A binder for this bacterial PilZ domain-containing protein faces a surface of mixed chemistry. The site joins a helix, where acidic side chains lie among leucines, to strands bearing lysine, arginine and threonine. A nanobody must cover the nonpolar parts while accommodating charges of both signs.

Target sequence: MSEPRLVPAPISISFSEADLDLENYEREFQSLSESDDDPIAQWLKLAKARGEASESDPVLLNLLVELHRKVDALEAFLKNETPKRVSLTTEEDIEGIGFEHFKLKQPALEVGKTYYGRIEMPVHPKRDVGVFFKAQSPTLAKFTRIHERDEKEWASYMTARERVLIRELREKKN

Starting nanobody: QVQLQESGGGLVQPGGSLRLSCAASGTTEPIYLMGWYRQAPGKERELVASITSSGSTKYAESVEGRFTISRDNVKNTLYLQMNSLKPEDTAMYYCRDVDDNSWGQGTQVTVSS

Here is the predicted structure of the unmutated complex.
């Protein structure tokens, strides 16, 4: 009766059992928190600690952070540089997503186990999101740890996919 | 929310032993991955040992052979047997439910010469 509502999404996830290399997965998970690894975000954090950014327009600050990120991505592309990532044992396509869940197209999970995974989110520039999740079925997973910014981005993405589904249903009905 | 309560810390001489316990409550689902962490003054919190619900264990290099992690899945209790204690083992020891990132309040272990 109360299964989570899932909508199709064309994304995939790489993952491993969390205990396989927990320290390195934890280290990567923390490094994927963009606020501490982003030079402009670090500068803004320091400015806020000094009281210098408290009256600035939040929309403008966010736009400046996004502009800086686009420049960094372009620089990395021109230098042919890529971030170093831990190796993960399994890659699977996602059949559907919900606010706290995702479902794999193929059974690849053991119920009750906790995994570490990495999802390349379809944003610009593309970036990796690290997650910990627990298997509820061989295909269904629920997030147990996700950074707050990534959770908000995931929720936005899920909502956008849901709107696409609703439009398709309306067009089909007509 | 899982609630974790550590006990068993204290003051001990070098070469001594302590047994830490961590009782988990507030969940009906089995906790898959649990661990002990420690934080010495001025240092980052570090993993000491972890154990899965099936009994698979891992240890930090600095404690392997001296510490033994175990758990009782029926009681939802995590243990750390610490033998051959050294002054560098002095730290606040924390129990963690890795599945949902729940932490206990910590129990102090002090090894004084």
């Amino acid at each position: 009766m109360s299964e989570p509502r899932l909508v199709p999404a064309p994304i995939s996830i790489s993952f491993s059992e969390a205990d396989l290399d927990l320290e390195n997965y934890e280290r990567e998970f923390q490094s994927l928190s963009e606020s501490d690894d982003d030079p402009i975000a670090q500068w803004l954090k320091l400015a806020k600690a000094r009281g210098e950014a408290s009256e600035s327009d939040p929309v403008l600050l966010n736009l400046l952070v996004e502009l800086h990120r686009k420049v960094d991505a372009l620089e990395a592309f021109l230098k042919n540089e890529t971030p170093k990532r831990v190796s993960l044992t399994t890659e699977e396509d996602i059949e559907g997503i919900g606010f706290e869940h995702f479902k794999l197209k193929q059974p690849a999970l053991e119920v009750g186990k906790t995994y570490y995974g990495r999802i390349e989110m379809p944003v610009h520039p593309k970036r990796d999101v690290g997650v910990f999740f627990k298997a509820q079925s061989p295909t269904l997973a629920k997030f147990t740890r996700i950074h707050e910014r990534d959770e908000k981005e995931w929720a936005s993405y899920m909502t956008a996919r849901e709107r696409v589904l609703i439009r398709e249903l309306r067009e089909k009905k007509n | 929310q899982v609630q974790l309560q550590e006990s068993g810390g204290g003051l001990v001489q070098p070469g001594g032993s302590l047994r830490l316990s961590c009782a988990a409550s507030g969940t009906t689902e089995p906790i898959y991955l649990m661990g002990w962490y420690r934080q010495a003054p001025g240092k980052e919190r570090e993993l000491v040992a972890s154990i899965t619900s099936s009994g698979s264990t891992k240890y930090a290099e600095s404690v392997e052979g001296r510490f033994t992690i175990s758990r009782d899945n029926v009681k939802n209790t995590l243990y750390l047997q610490m033998n051959s204690l050294k002054p560098e083992d002095t730290a606040m020891y924390y129990c963690r439910d890795v599945d949902d990132n729940s932490w206990g309040q910590g129990t102090q272990v002090t090894v004084s010469s």

All structures and outcomes here were computed, and none was tested in the laboratory. Residues are numbered sequentially along each chain, without an antibody numbering scheme.

At the outset, binder Leu33, Leu47, Thr52, Lys58 and Val98 lay along the target helix, between Ala18 and Glu23, and binder Arg96 paired with its Glu26. Binder Pro30, Tyr32, Asp99 and Asn101 met the strands. Each step edited the best design so far, called the parent, and was compared with it.

## Step 1: Rearranging acidic groups

S56D/D99T/D100I/N101D gave a large predicted loss. In the parent's CDR3, Asp99 made a salt bridge to target Lys134, a hydrogen bond to Thr114 and a backbone hydrogen bond to Thr144. Threonine cannot supply the charge, a plausible reason that the variant had no reliable placement. The other edits changed lesser contacts: binder Ser56 near target Asp19, Asp100 near Thr144 and Asn101 against Arg145.

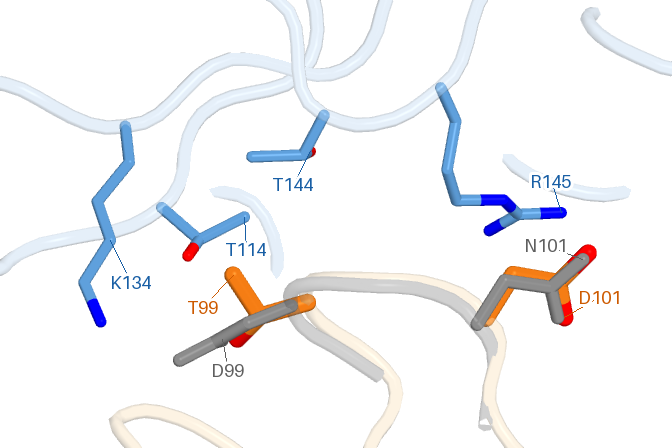
D99T and N101D overlaid on the parent's pose near target Thr114, Lys134, Thr144 and Arg145, with old side chains gray, new ones orange and target residues blue. Each close-up shows one of several predicted models, with close polar atoms joined by dashes; the description keeps to bonds found in a majority of the models.

## Step 2: Proline and threonine

P30A/T52Y was far inferior by the score, and its binding mode was uncertain. The backbone of Pro30 in CDR1 had hydrogen-bonded to target Lys134, while Thr52 in CDR2 rested against Asp19. Alanine may have loosened the loop, or tyrosine may have been too bulky for a place that had held threonine.

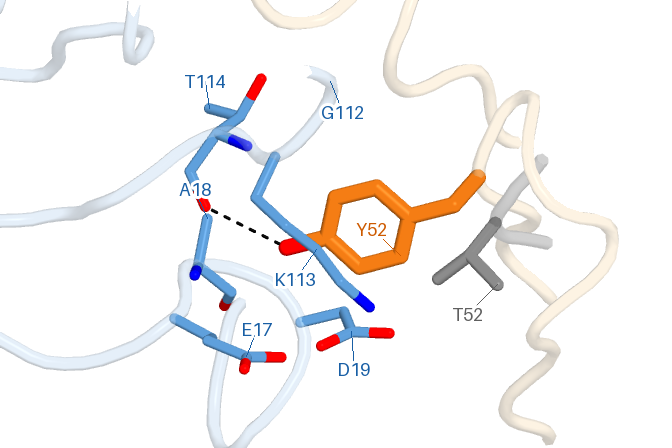
T52Y beside target Glu17, Ala18, Asp19 and Lys113.

## Step 3: The middle of CDR3

A large predicted loss followed V98I/D99H. Binder Val98 had lain against target Leu22, and isoleucine preserved that nonpolar character with an extra carbon. Histidine, however, removed the negative charge facing target Lys134. This seems the likelier reason that the complex could not be modelled with confidence, although the edits were not separated.

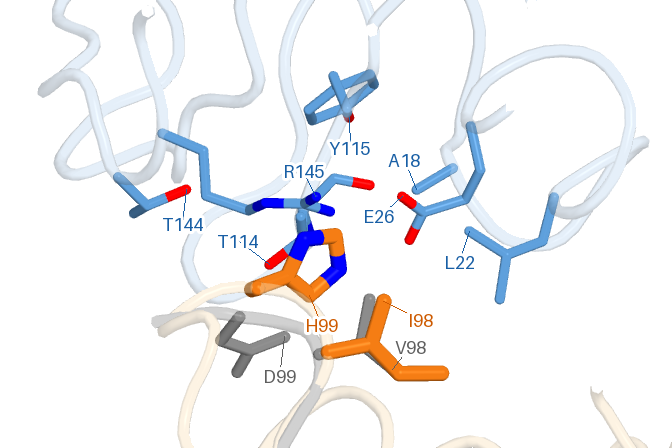
V98I/D99H overlaid on the parent's pose near target Leu22, Thr114 and Thr144.

## Step 4: Two lysines

L33K/R96K scored far below the parent. Leu33 in CDR1 had covered target Ala18, Asp19 and Leu22, so lysine brought a charge to a partly nonpolar patch. In CDR3, Lys96 kept the charge that had paired with target Glu26 but lacked arginine's reach and broad hydrogen-bonding group. No dependable pose emerged to show which mattered.

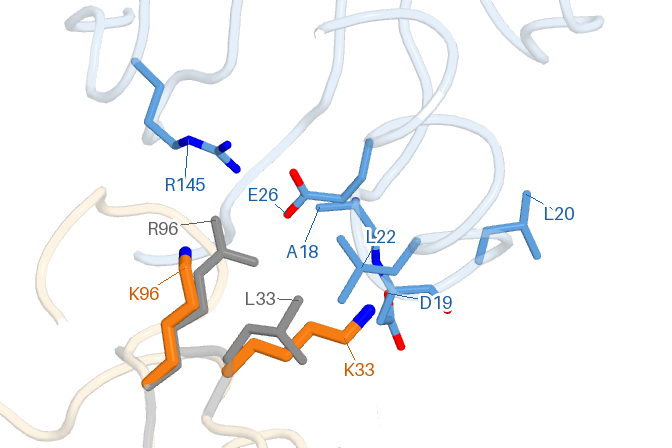
L33K/R96K overlaid on the parent's pose near target Ala18, Asp19, Leu22 and Glu26.

## Step 5: A ring and a hydroxyl

With L33F/D99S, the predicted loss was large and the nanobody's position unresolved. Phenylalanine remained hydrophobic but may have crowded target Ala18 and Leu22. Serine could still form hydrogen bonds, yet could not replace Asp99's salt bridge to target Lys134.

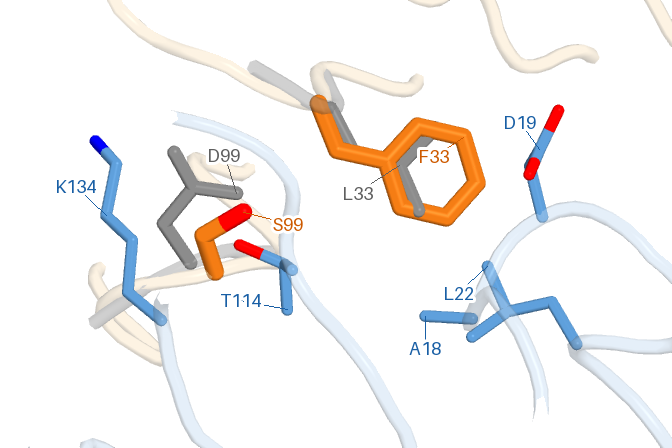
L33F/D99S overlaid on the parent's pose near target Ala18, Leu22, Thr114 and Lys134.

## Step 6: The rim of the interface

I31L/S56H was inferior by the score. Ile31 in CDR1 had only grazed target Lys134, and Ser56 in CDR2 had only grazed Asp19. Such faint contacts do not explain why a leucine and a histidine left the pose uncertain.

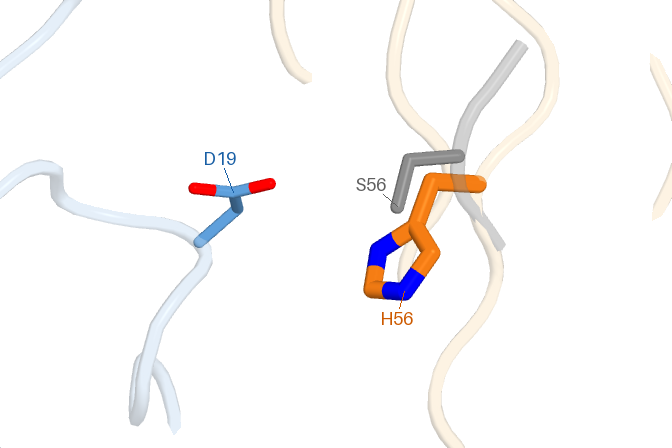
S56H beside target Asp19.

## Step 7: Edits in all three loops

T28S/P30I/S54D/D100R produced a predicted loss, with no trustworthy complex. Binder Thr28 and Ser54 had made no consistent contact, and Asp100 only brushed target Thr144. Replacing Pro30 may have altered the backbone that bonded to target Lys134, while Arg100 may have been repelled by the basic strands.

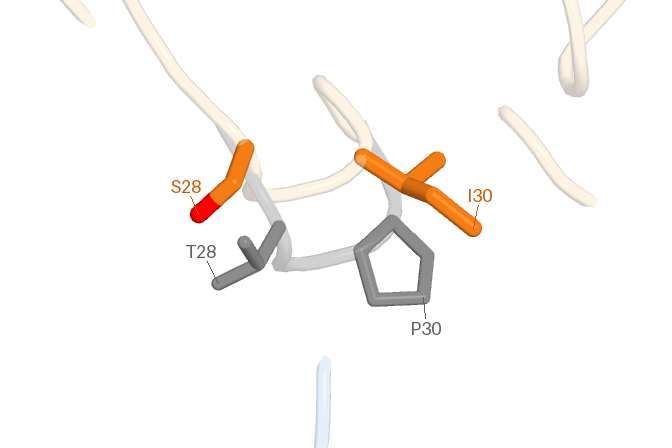
P30I and T28S, with no target residue near enough to be drawn.

## Step 8: Aromatic side chains

P30T/Y32W/R96F/D100Y brought a large predicted gain and became the parent. In CDR1, Trp32 kept tyrosine's contacts with target Lys113 and Thr114 and also reached Asp19, spanning strand and helix. In CDR3, Tyr100 lay against target Lys134 and Thr144, where aspartate had scarcely made contact. Broad rings can cover the hydrocarbon portions of lysine and threonine, which may explain the benefit.

Binder Leu47 also gained contact with target Leu22, and Val98 gained contact with Phe132 and a backbone hydrogen bond to Arg145. Against this, Thr30 lost the hydrogen bond to target Lys134, and Phe96 gave up the salt bridge, only skimming Glu26 and Arg145. The gain belonged to the four edits as a set.

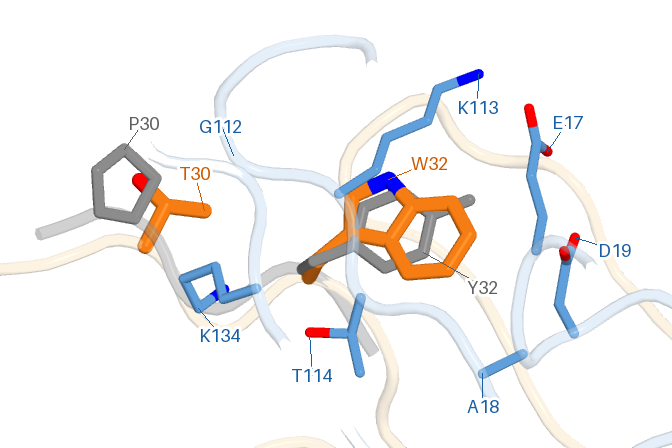
Y32W and P30T near target Asp19, Lys113, Thr114 and Lys134.

## Step 9: Valine and aspartate

T52V/Y100D was inferior to the new parent by the score. Binder Val52 kept threonine's contact with target Asp19, but Asp100 only brushed Lys134, suggesting that an opposite charge was a poor substitute for the ring. Binder Leu33 and Val98 also lost contact with target Leu22, and Val98 with Phe132. New contacts, including a hydrogen bond from binder Tyr37 to target Glu26 and Phe96 resting against Arg145, evidently did not compensate.

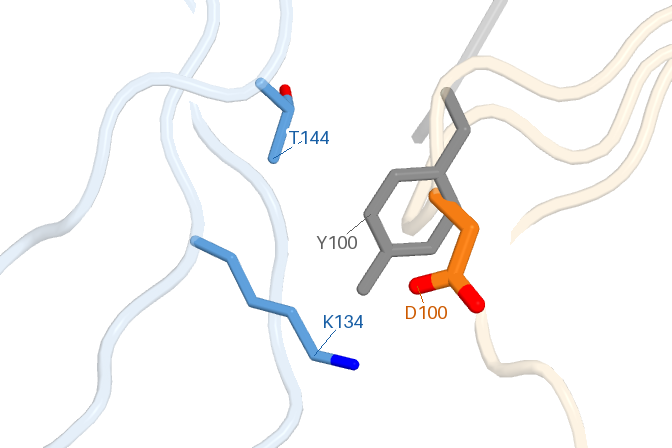
Y100D beside target Lys134 and Thr144.

## Step 10: Two asparagines

The score fell steeply with D99N/Y100N, and no convincing pose was found. Asparagine nearly matches aspartate in shape but is neutral, so binder position 99 could no longer form a salt bridge to target Lys134. Asn100 simultaneously removed the ring beside that lysine. Either change could have contributed.

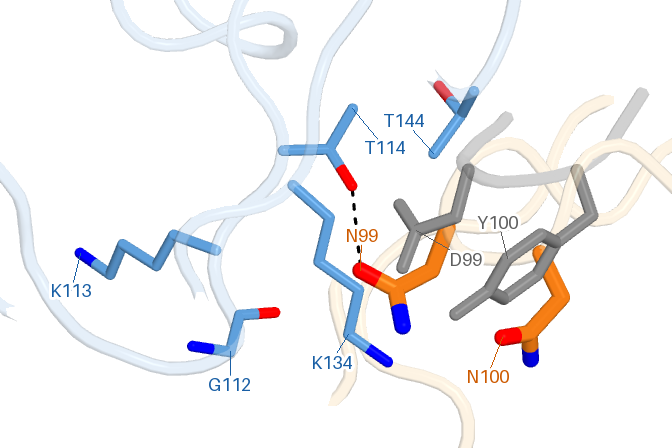
D99N/Y100N near target Thr114, Lys134 and Thr144.

## Step 11: An amide and a proline

E29N/S50P led to a large predicted loss and an ill-defined complex. Glu29 in CDR1 had made only glancing contact with target Lys134, as had Ser50 in CDR2 with Leu22. These contacts explain little. Proline may have distorted the binder's strand at the start of CDR2, or the lost negative charge may have mattered near the lysine.

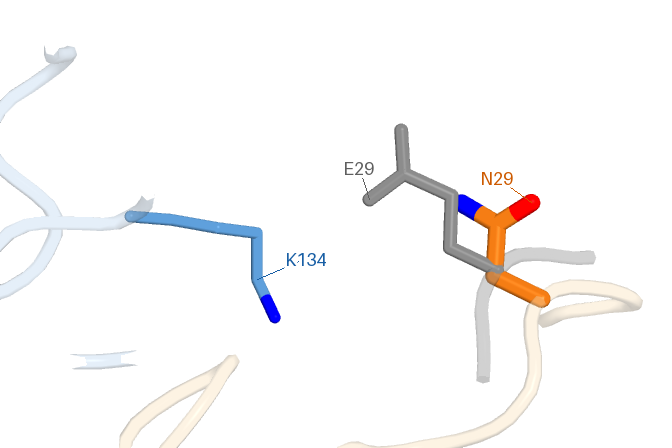
E29N overlaid on the parent's pose near target Lys134.

## Step 12: Removing polar groups

Y100F/N101I proved far inferior by the score, with no settled binding mode. Phenylalanine kept the ring that had faced target Lys134 and Thr144 but lacked its hydroxyl. Isoleucine could not reproduce the hydrogen bond that binder Asn101 made to target Arg145 in this parent. Polar groups may therefore matter at this end of CDR3.

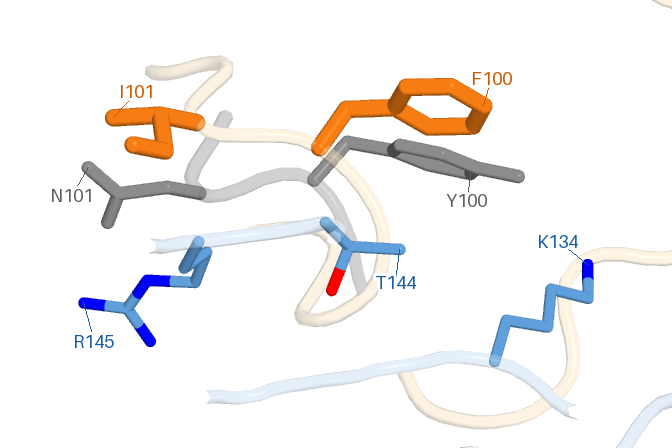
Y100F/N101I near target Lys134, Thr144 and Arg145.

## Step 13: Replacing the CDR3 rings

For F96L/Y100K, the model gave a large predicted loss and could not place the nanobody reliably. Binder Phe96 had little contact with target Glu26 and Arg145 for leucine to forfeit. Lys100 is the more suspect edit, since it replaced a contacting ring with a positive charge beside target Lys134.

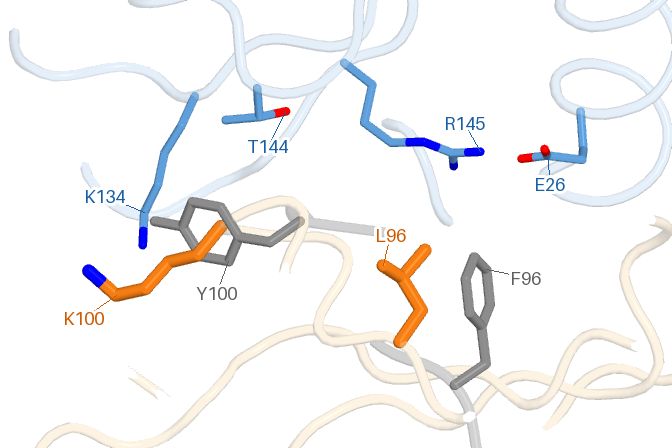
F96L/Y100K near target Glu26, Lys134, Thr144 and Arg145.

## Step 14: Tyrosine and glutamate

W32Y/Y100E was far inferior by the score. Binder Tyr32 still met target Lys113 and Thr114 but no longer reached Asp19. Glu100 lost tyrosine's contacts with target Lys134 and Thr144 and merely grazed Arg145. This supports the inference that one or both of these rings contributed to the gain in step 8.

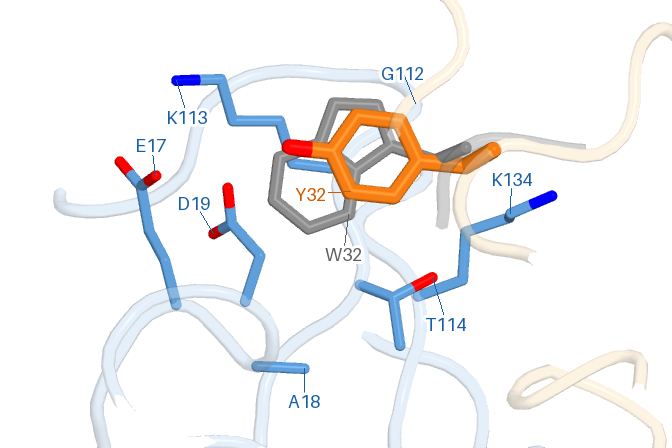
W32Y near target Asp19, Lys113 and Thr114.

## Step 15: Side chains facing the helix

L33V/S56F caused a large predicted loss, leaving the pose in doubt. Valine is shorter than leucine and may have failed to span target Ala18, Asp19 and Leu22 from CDR1. In CDR2, Phe56 put a bulky nonpolar group where serine had just reached the charged target Asp19.

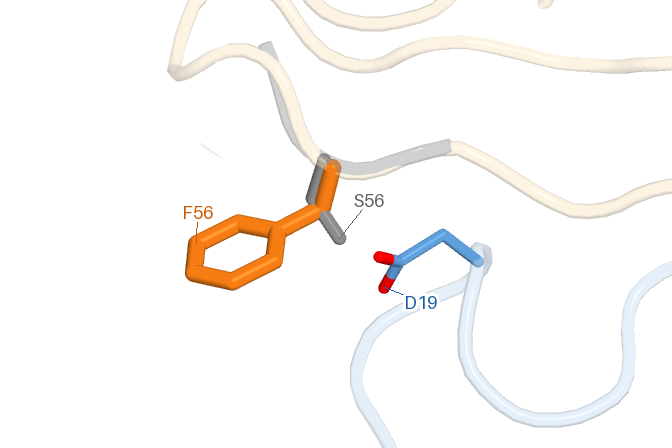
S56F overlaid on the parent's pose near target Asp19.

## Step 16: Methionine and histidine

L33M/N101H also scored far below the parent, without a dependable pose. Methionine is hydrophobic but lacks the branched shape that leucine had presented to the target helix. Histidine may have been unable to match binder Asn101's hydrogen bond to target Arg145. Since both changed together, neither explanation is established.

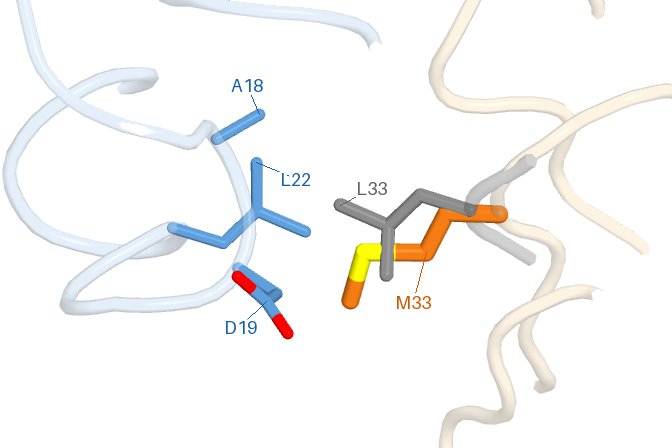
L33M beside target Ala18, Asp19 and Leu22.

## Step 17: Two charged residues

S54D/F96R gave a predicted gain and became the parent. Where phenylalanine had made little contact, binder Arg96 restored the salt bridge to target Glu26, albeit close to the like charge of Arg145. Binder Leu33 and Leu47 lost contact with target Leu22, and Val98 with Phe132.

Asp54 in CDR2, like the serine before it, had no consistent partner. The salt bridge is thus the likelier source of the gain, although an indirect effect of Asp54 cannot be excluded. Step 8 may have succeeded despite R96F.

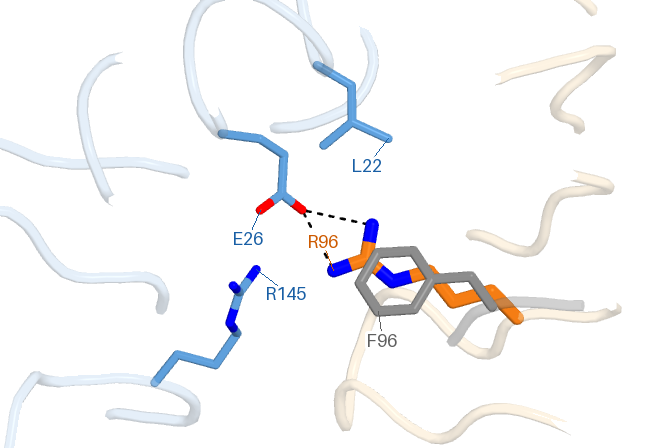
F96R near target Leu22, Glu26 and Arg145.

## Step 18: CDR1 and CDR3 together

T30P/W32Y/Y100R/N101D resulted in a large predicted loss and no credible pose. Binder Thr30 had no consistent contact to lose, but the edits removed Trp32, which spanned target Asp19, Lys113 and Thr114, and Tyr100, which rested against Lys134. Arg100 may also have repelled that lysine. Asp101 offered an opposite charge to target Arg145 but did not rescue the combination.

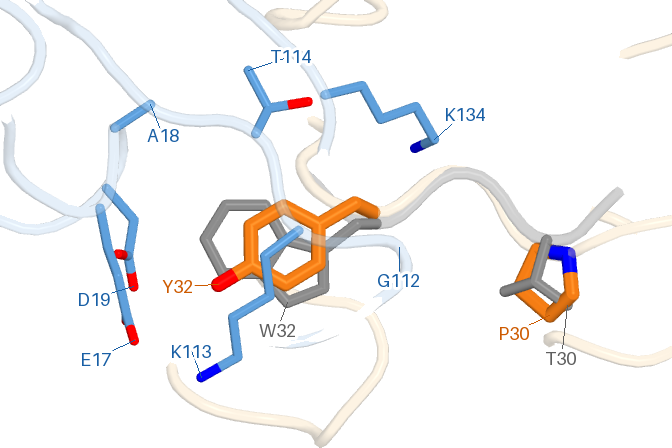
W32Y and T30P overlaid on the parent's pose near target Asp19, Lys113, Thr114 and Lys134.

## What the predictions favor

The best design was that of step 17, carrying P30T/Y32W/S54D/D100Y relative to the start. It was far superior to the starting nanobody by the score, and its interface was predicted with confidence.

Final nanobody: QVQLQESGGGLVQPGGSLRLSCAASGTTETIWLMGWYRQAPGKERELVASITSDGSTKYAESVEGRFTISRDNVKNTLYLQMNSLKPEDTAMYYCRDVDYNSWGQGTQVTVSS

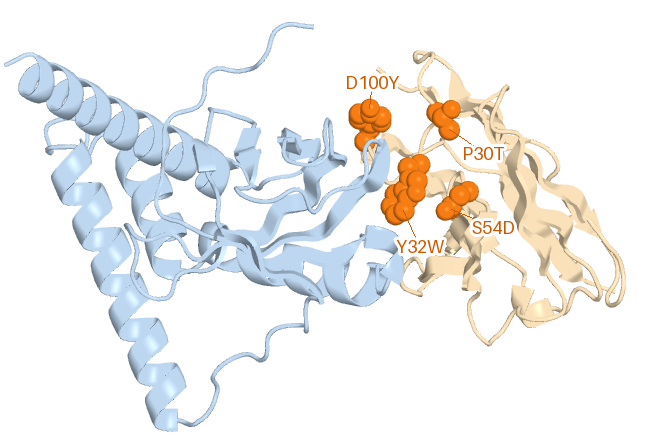
The final complex, with the target pale blue, the binder pale orange and side chains that differ from the start shown as orange spheres.

On the target's strands, the predictions favor aromatic cover around a well-placed acid. Binder Trp32 reached from target Lys113 and Thr114 to Asp19 in the helix, Tyr100 lay against Lys134, and Asp99 bonded to Thr114, Lys134 and Thr144. A small neutral amide, Asn101, was retained beside target Arg145.

Along the helix, they favor a positive charge, binder Arg96, opposite target Glu26, together with moderately sized aliphatic groups: Leu33 against Ala18 and Asp19, Val98 against Leu22, and framework Leu47 against Glu23. Binder Thr52 and Lys58 completed this face at target Asp19 and Leu20.

Every variant that replaced binder Leu33, Asp99, Asn101 or, once present, Trp32 or Tyr100 scored lower, although each carried other edits as well. With that caution, the predictions argue against neutralizing position 99, putting a charge of either sign at 100, shrinking the ring at 32, or altering the leucine at 33.